# Shaping a minibinder against MazF

The target, a MazF-family protein from Euryarchaeota: MIIEQRDIVLIHFPFTDLSRTKKRPVLVVSSDEFNRLSEDVIVVQITSNLRSGFEEYNVRISNDDLEICYGKPIIPSIVKPYIIFSLDKGLIIKKIGKLNEDKFREVLEKLKEVIFPQ

The starting binder, 67 residues long: MDDDFEFTEEMLEAFKAAATALLESMENGAGDNIERVAQKVRKYQRMQMDYFLREDDDDDDFDDDDD

Co-folded model of the target and the binder:
């Protein structure tokens, strides 16, 4: 499976330490070159809990923000750019879609704002 | 209360290091920096693990069916 920047993928959550595997959507933020050369991809969390975390830094997404949708439409969700992790590609179950370039740019801008707050 | 996620000073420093390295890999090419980016990200993600474990609403069926 080829994974590209801006892909939204369903994953086995890497930190399930009990009897149950949890499935989560995440947004791939690492570059296509990174993804090709590494066993991992770098991802940020997606959640349907619209009021979760630092609302100031959350990026609202909906199905209209997808350049590509591979299956069911996504429900309104947020991207949390401040929740980053390195994910083994073997944990990726399937592609859900691809975020459009404008919304992805918004995600990167919010990530930068966490680095350099006002 | 919406959420109890907060940056400690140490977590924020680790996030800044990880995010900066990630952004640099996008700008300058990934080849020399893949392991460095992954290492910094893994350091940060270990610090935020408790937050991940307490997130309840992600249990639901956000496009997790068996197609």
């Amino acid at each position: 499976m080829i994974i590209e920047q801006r892909d939204i993928v369903l994953i086995h959550f890497p930190f399930t330490d009990l009897s149950r595997t949890k499935k989560r959507p995440v947004l791939v933020v690492s570059s296509d070159e990174f993804n090709r050369l590494s066993e991992d991809v770098i991802v940020v969390q997606i959640t349907s809990n619209l009021r979760s975390g630092f609302e100031e830094y959350n990026v609202r997404i909906s199905n209209d923000d997808l350049e590509i949708c591979y299956g069911k439409p996504i429900i309104p969700s947020i991207v949390k750019p401040y929740i980053i992790f390195s994910l083994d590609k073997g944990l990726i179950i399937k592609k859900i879609g691809k975020l459009n370039e404008d919304k992805f740019r918004e995600v990167l801008e919010k990530l930068k704002e966490v680095i350099f707050p006002q | 209360m919406d959420d109890d996620f907060e940056f400690t000073e140490e977590m924020l420093e680790a996030f800044k290091a990880a995010a900066t390295a990630l952004l640099e890999s996008m700008e300058n090419g990934a080849g020399d920096n893949i392991e460095r980016v992954a290492q910094k990200v893994r350091k940060y993600q270990r610090m935020q693990m408790d937050y991940f474990l307490r997130e309840d609403d992600d249990d639901d069926d956000f496009d997790d069916d068996d197609d």

The binder has two helices and an acidic tail. Its first helix lies against target Leu111, Val114 and Ile115, its second crosses target Ile42 and Tyr82 to Ser86, and its tail reaches target Pro25 and Lys72. All structures and binding effects here come from computer prediction, not from experiment. Mutations always belong to the binder, and each variant is compared with the baseline, the best design so far.

## The tail and nearby helical contacts

What verdict would you give Leu53Glu, Phe62Trp and Asp65Tyr? Favourable: predicted binding rises, and this becomes the baseline. Glu53 hydrogen-bonds to target Thr16, which leucine's side chain cannot do. The larger Trp62 reaches target Ile74, Ile75 and Ile96, while Tyr65 trades a salt bridge with target Lys72 for packing on those same isoleucines. This hydrophobic patch plausibly suits aromatic rings, though the three mutations share the credit.

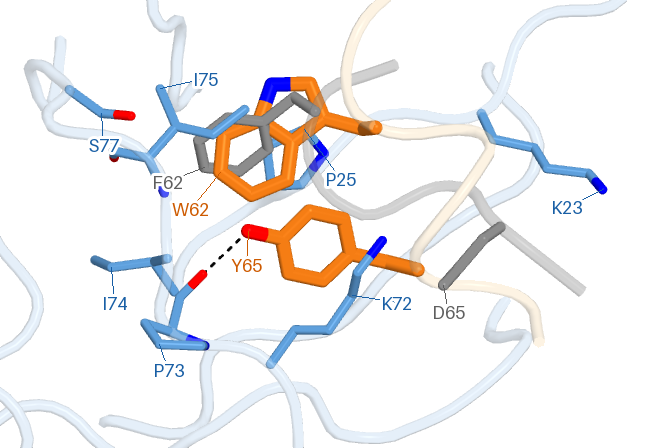
Phe62Trp and Asp65Tyr near target Pro25, Lys72, Ile74 and Ile75, with old side chains gray, new ones orange and target residues blue. These views use one predicted model apiece and draw its polar contacts as dashes; the discussion ignores those that don't recur across predictions.

How does a variant with Asp4Lys, Phe15Tyr and Asp66Leu stack up against the baseline? Roughly level in predicted binding, so it is not kept. Position 4 makes no lasting contact either way. Tyr15 adds hydrogen bonds to the target backbone, and Leu66 exchanges a salt bridge with target Lys23 for packing, without net benefit.

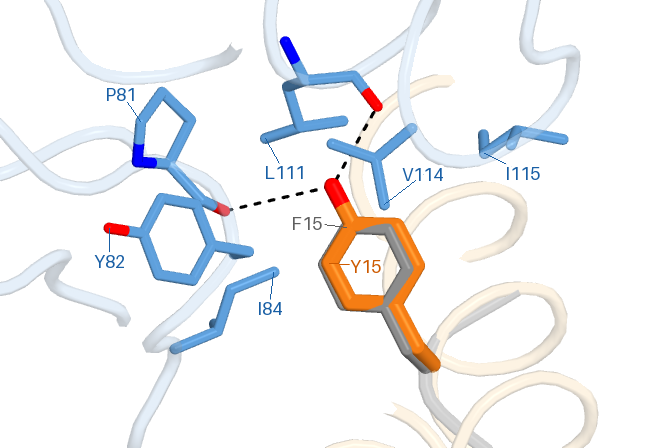
Phe15Tyr with target Pro81, Tyr82, Leu111 and Val114.

## The second helix and its surroundings

Should Lys16Tyr, Val41Phe and Asp64Tyr go forward? No; they are predicted to undermine binding severely, leaving no reliable placement of the binder. Val41 had nestled against target Ile42, Ile84, Phe85 and Ser86. A phenyl ring may be too bulky there, but the cause is not isolated.

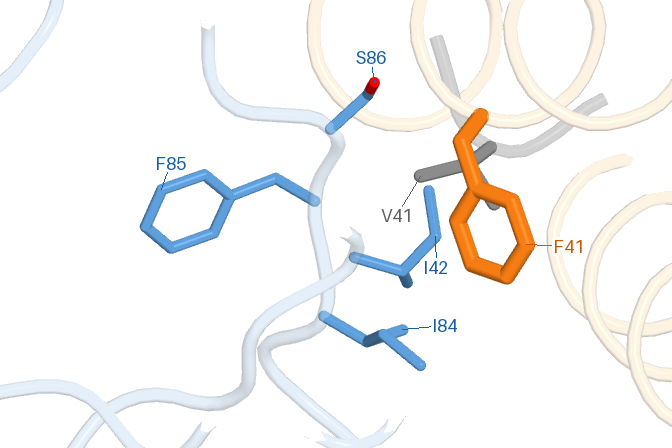
Val41Phe with target Ile42, Ile84, Phe85 and Ser86.

Do Asp4Lys, Ala38Ile and Asp56Ala weaken or strengthen the association? They strengthen it in the model and enter the baseline. Ile38 reaches target Phe34. Ala56 gives up a salt bridge with target Arg24 but packs against target Phe13 and Phe15, while binder Glu55 takes over the arginine. Lys4 still has no steady partner, so the added nonpolar packing is the likelier explanation.

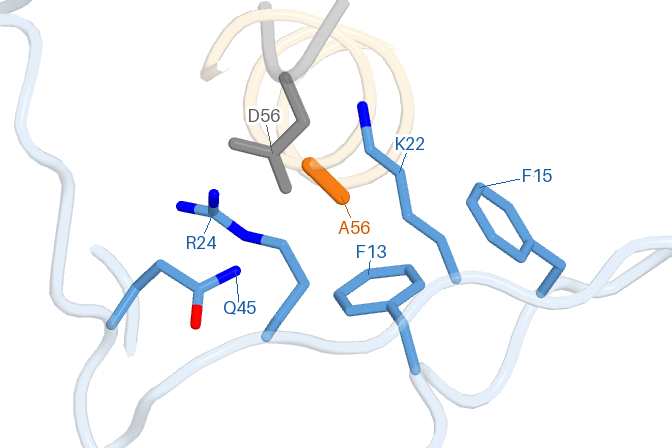
Asp56Ala with target Phe13, Phe15 and Arg24.

With Val41Leu and Tyr65Val, is binding increased, decreased or unchanged? Sharply decreased, by prediction, and the pair is dropped. Leu41 keeps most of valine's partners, losing target Ser86. Val65 loses all of tyrosine's steady contacts, including target Lys72, Ile75 and Ile96. That looks the greater loss, although leucine may also fit poorly.

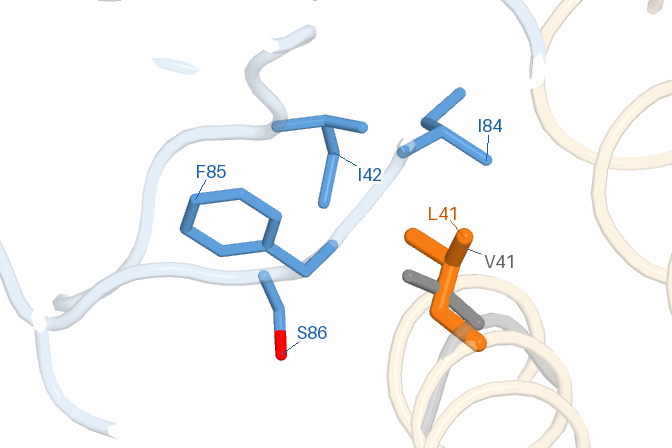
Val41Leu with target Ile42, Ile84, Phe85 and Ser86.

What is your verdict on Asp57Val and Asp63Thr? Neutral: computed binding is flat, and the baseline stays. Salt bridges to target Arg20 and Lys22 disappear, but Val57 retains its backbone hydrogen bond and its packing on target Phe15. These two charge pairs seem dispensable.

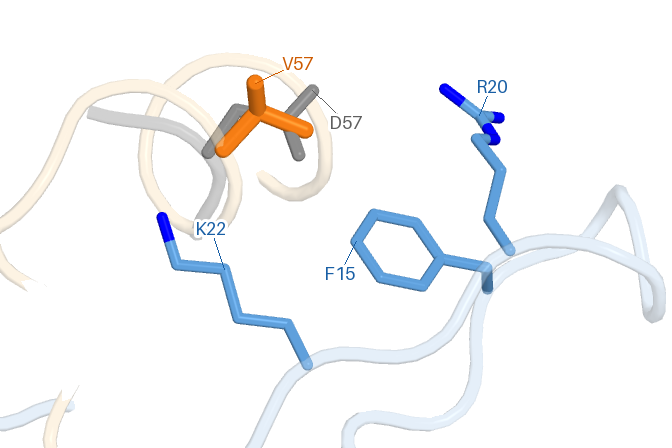
Asp57Val with target Phe15, Arg20 and Lys22.

Where does a variant with Tyr44Met, Gln45Ser and Glu53Val stand against the baseline? Behind it in predicted binding. Positions 44 and 45 lose hydrogen bonds to the backbone of target Tyr82 and Ser86, along with most of their packing. Val53 still touches target Phe15 but cannot bond to Thr16 or Arg20. Long polar side chains probably help hold this helix in place.

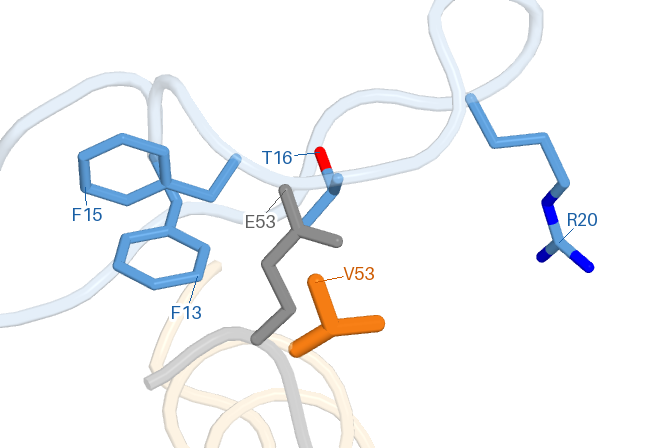
Glu53Val with target Phe15, Thr16 and Arg20.

Should Phe7Glu, Arg42Asn and Glu55Thr be adopted? No; modelled binding falls steeply and the binder shifts. Position 7 stops packing on target Phe54 and Val114, position 42 loses its salt bridge to target Asp40, and Thr55 cannot replace those to target Arg24 and Lys80. Losing grip at three separate places may explain the shift.

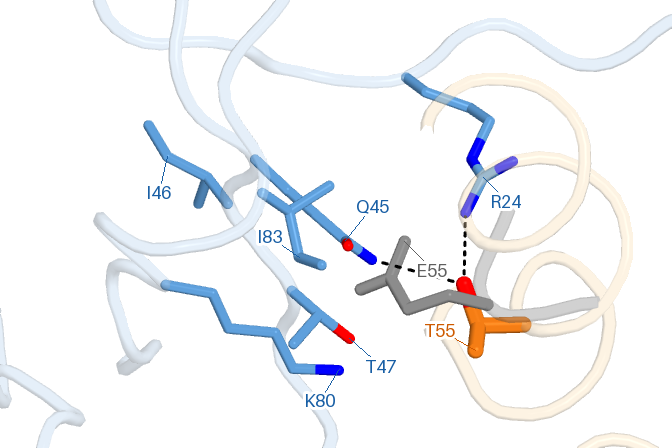
Glu55Thr with target Arg24, Gln45 and Lys80.

## The binding faces of both helices

Do Ala19Glu, Leu22Phe and Leu23Phe strengthen or weaken the association? They weaken it greatly in the prediction, which finds no dependable binding arrangement. Ala19 had faced target Leu111 and Ile115, an unwelcoming place for a charge. The two leucines had packed on target Ile42 and Leu111, where larger rings might add crowding.

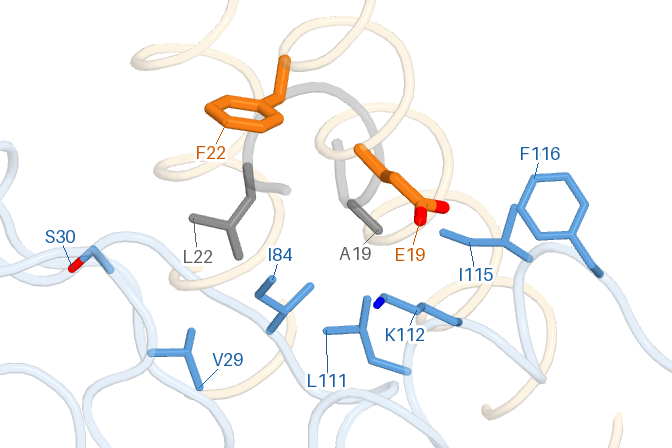
Leu22Phe and Ala19Glu, laid onto the earlier design's pose, with target Val29, Ser30, Leu111 and Ile115.

How would you classify binding after Leu23Phe, Val37Glu and Tyr51Glu? Decreased in the model, so the baseline holds. Phe23 adds contact with target Leu108, but binder Ala19 and Leu22 lose packing. Glu37 puts a charge against nonpolar target Phe34 and Ile42, and Glu51 gives up tyrosine's hold on target Lys80 and Ile83. Any of these could contribute.

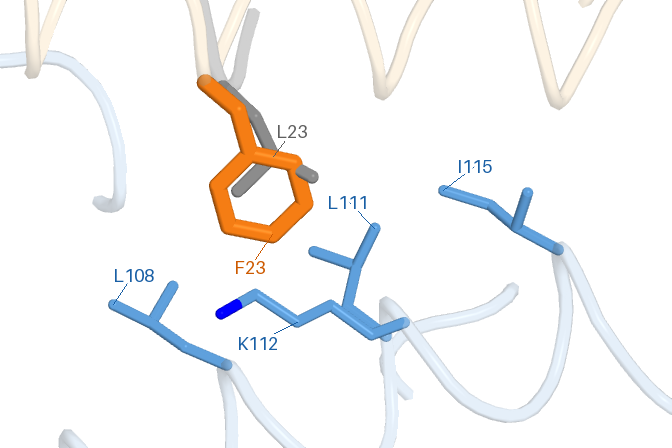
Leu23Phe with target Leu108, Leu111 and Lys112.

What verdict suits Lys16Arg, Ile38Thr and Asp58Gln? Neutral: predicted binding hardly moves, and they are not retained. Arg16 adds a hydrogen bond to the backbone of target Ile115, while Thr38 loosens from target Phe34 and Gln58 from target Asn49. These effects may cancel, or each may matter little.

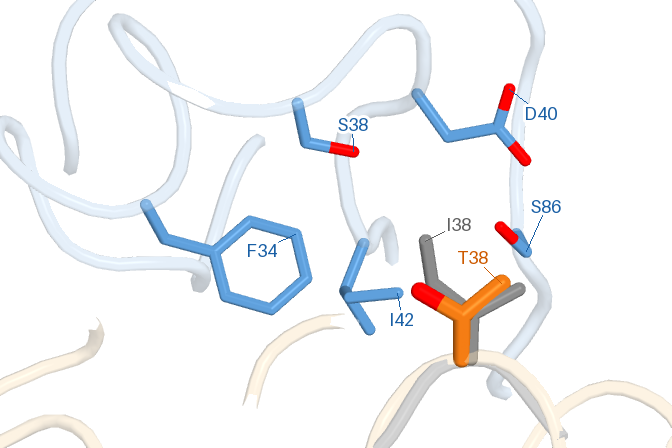
Ile38Thr with target Phe34, Asp40 and Ser86.

How does a variant with Phe15Trp, Phe52Leu and Glu53Leu compare with the baseline? It falls behind in computed binding. Trp15 reaches target Tyr57 and Pro81 but leaves Ile84, and Leu52 only grazes the target. Leu53 forfeits the bonds to target Thr16 and Arg20, as valine did, again suggesting that glutamate is useful here.

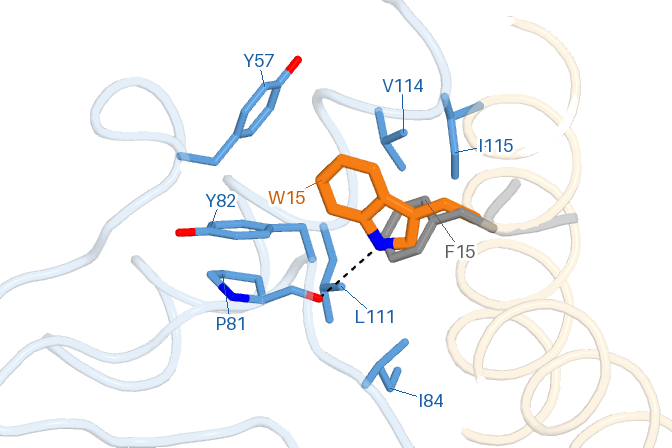
Phe15Trp with target Tyr57, Pro81, Tyr82 and Ile84.

Should Tyr44Arg and Tyr65Met be carried forward? No; they are expected to undermine binding badly. Arg44 keeps the hydrogen bond to target Tyr82 but loses the ring's packing on Tyr82 and Ile84. Met65 still touches target Lys72 and Ile96, but no longer Ile75. Flexible chains seem poor substitutes for one or both rings.

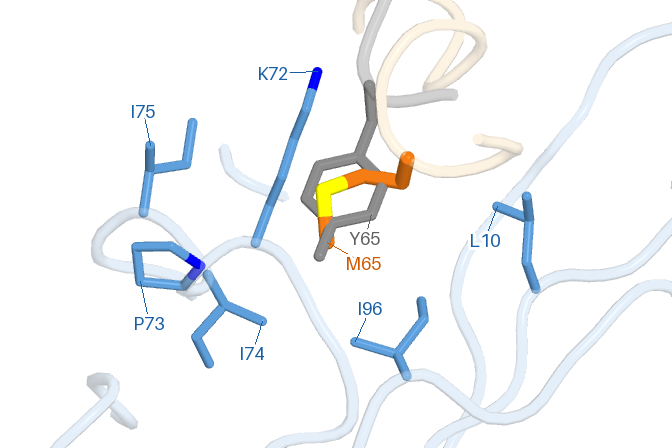
Tyr65Met with target Lys72, Ile75 and Ile96.

## The terminal loops and adjoining helices

Do Asp3Leu and Asp59Ser weaken or strengthen the association? They strengthen it, by prediction, and join the baseline. Leu3 finds target Tyr57. Ser59 surrenders aspartate's contacts with target Arg24, Thr47 and Ser48, keeping to a backbone hydrogen bond with Asn49, but binder Asp60 steps in at Arg24 and Thr47. The tail apparently rearranges to cover the loss.

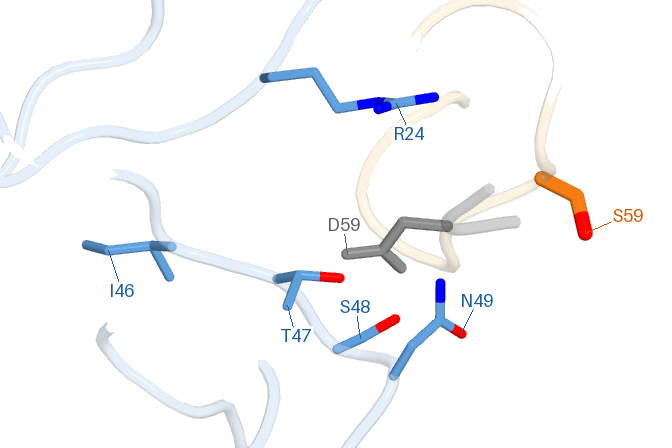
Asp59Ser with target Arg24, Thr47, Ser48 and Asn49.

Is binding increased, decreased or unchanged by Phe52Ala and Asp61Gly? Increased in the model, giving a new baseline. Ala52 loses packing on target Phe15, Ile83 and Phe85 and makes a backbone hydrogen bond to target Gln45. Gly61 retains its backbone bond to target Ser48, and binder Lys4 now pairs with target Glu55. The contacts do not clearly explain the gain; smaller residues may let the chain settle better.

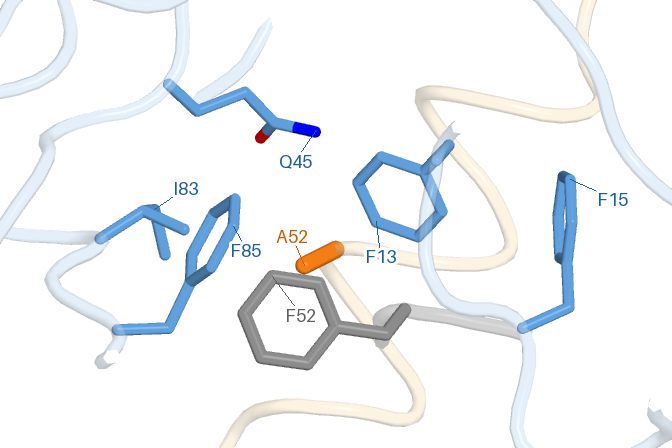
Phe52Ala with target Phe15, Gln45, Ile83 and Phe85.

What verdict would you give Phe15Tyr and Ser59Asp? Neutral: predicted binding is level, and the baseline stands. Tyr15 again adds a hydrogen bond to target Leu111 without evident reward. Asp59 reclaims target Arg24 and Thr47 as binder Asp60 releases them. This hints that Asp3Leu mattered more than Asp59Ser earlier, though neither is tested alone.

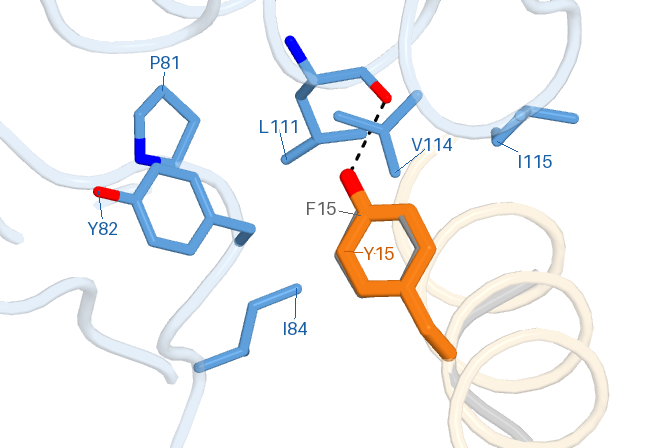
Phe15Tyr with target Tyr82, Ile84, Leu111 and Val114.

How does a variant with Gln48Thr, Trp62Phe and Asp63Glu measure up? Its modelled binding trails the baseline. Thr48 loses glutamine's hydrogen bond to the backbone of target Ile84, probably for lack of reach. Phe62 keeps target Pro25 but loses the three isoleucines and the hydrogen bond to Ser77. Glu63 drops the salt bridge with target Arg24.

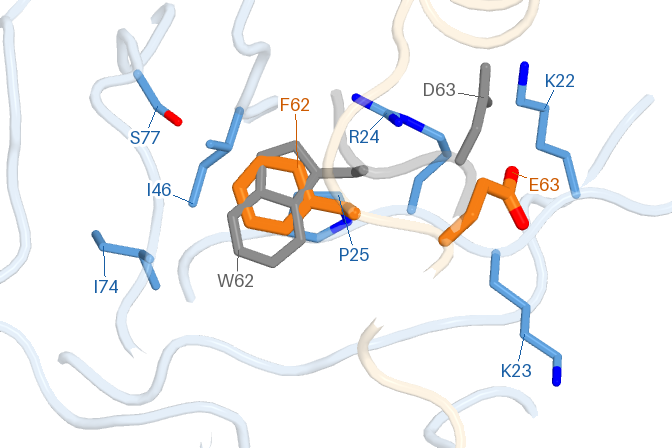
Trp62Phe and Asp63Glu with target Arg24, Pro25, Ile74 and Ser77.

Should Gly31Ala and Trp62Ser be taken on? No; they are predicted to undermine binding. Position 31 only brushes the target in either form. Ser62 hydrogen-bonds to target Ser48 but abandons tryptophan's packing, which is the likely cost.

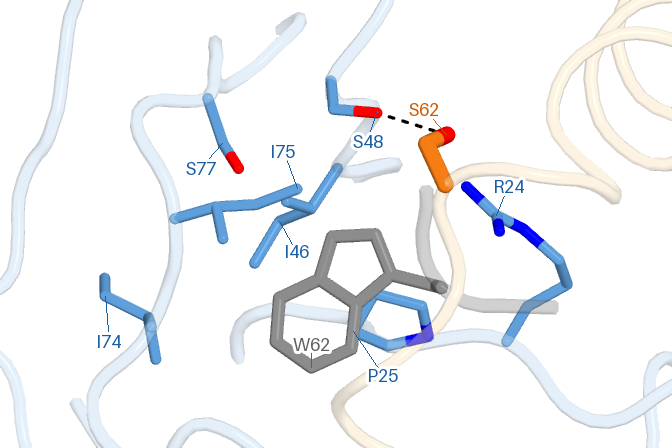
Trp62Ser with target Pro25, Ser48, Ile74 and Ile75.

## The whole interface

The best design carries Asp3Leu, Asp4Lys, Ala38Ile, Phe52Ala, Leu53Glu, Asp56Ala, Asp59Ser, Asp61Gly, Phe62Trp and Asp65Tyr. It is predicted to bind far better than the start, with a confidently modelled interface.

Its sequence: MDLKFEFTEEMLEAFKAAATALLESMENGAGDNIERVIQKVRKYQRMQMDYAEREADDSDGWDDYDD

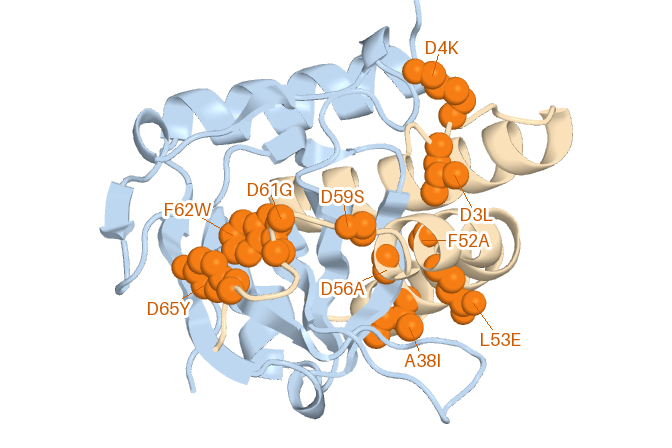
The final complex, with the target pale blue, the binder pale orange and side chains that differ from the start as orange spheres.

Because mutations come in groups, preferences at single positions remain inferences. In the binder's tail, the predictions favor Trp62 and Tyr65, large aromatics that cover target Ile75 and Ile96. Along the helices they favor compact nonpolar residues at 19, 22, 23, 37 and 41, an aromatic at 15, and tyrosines at 44 and 51 that both pack and hydrogen-bond. Gln45 and Gln48 reach the target's backbone, Glu53 meets target Thr16, and Glu55 pairs with target Lys80. Alanine suffices at 52 and 56, and several tail aspartates appear replaceable.

The predictions argue against enlarging Val41, placing charges at 19 or 37, shortening the polar side chains that anchor the second helix, and removing the large rings from the tail.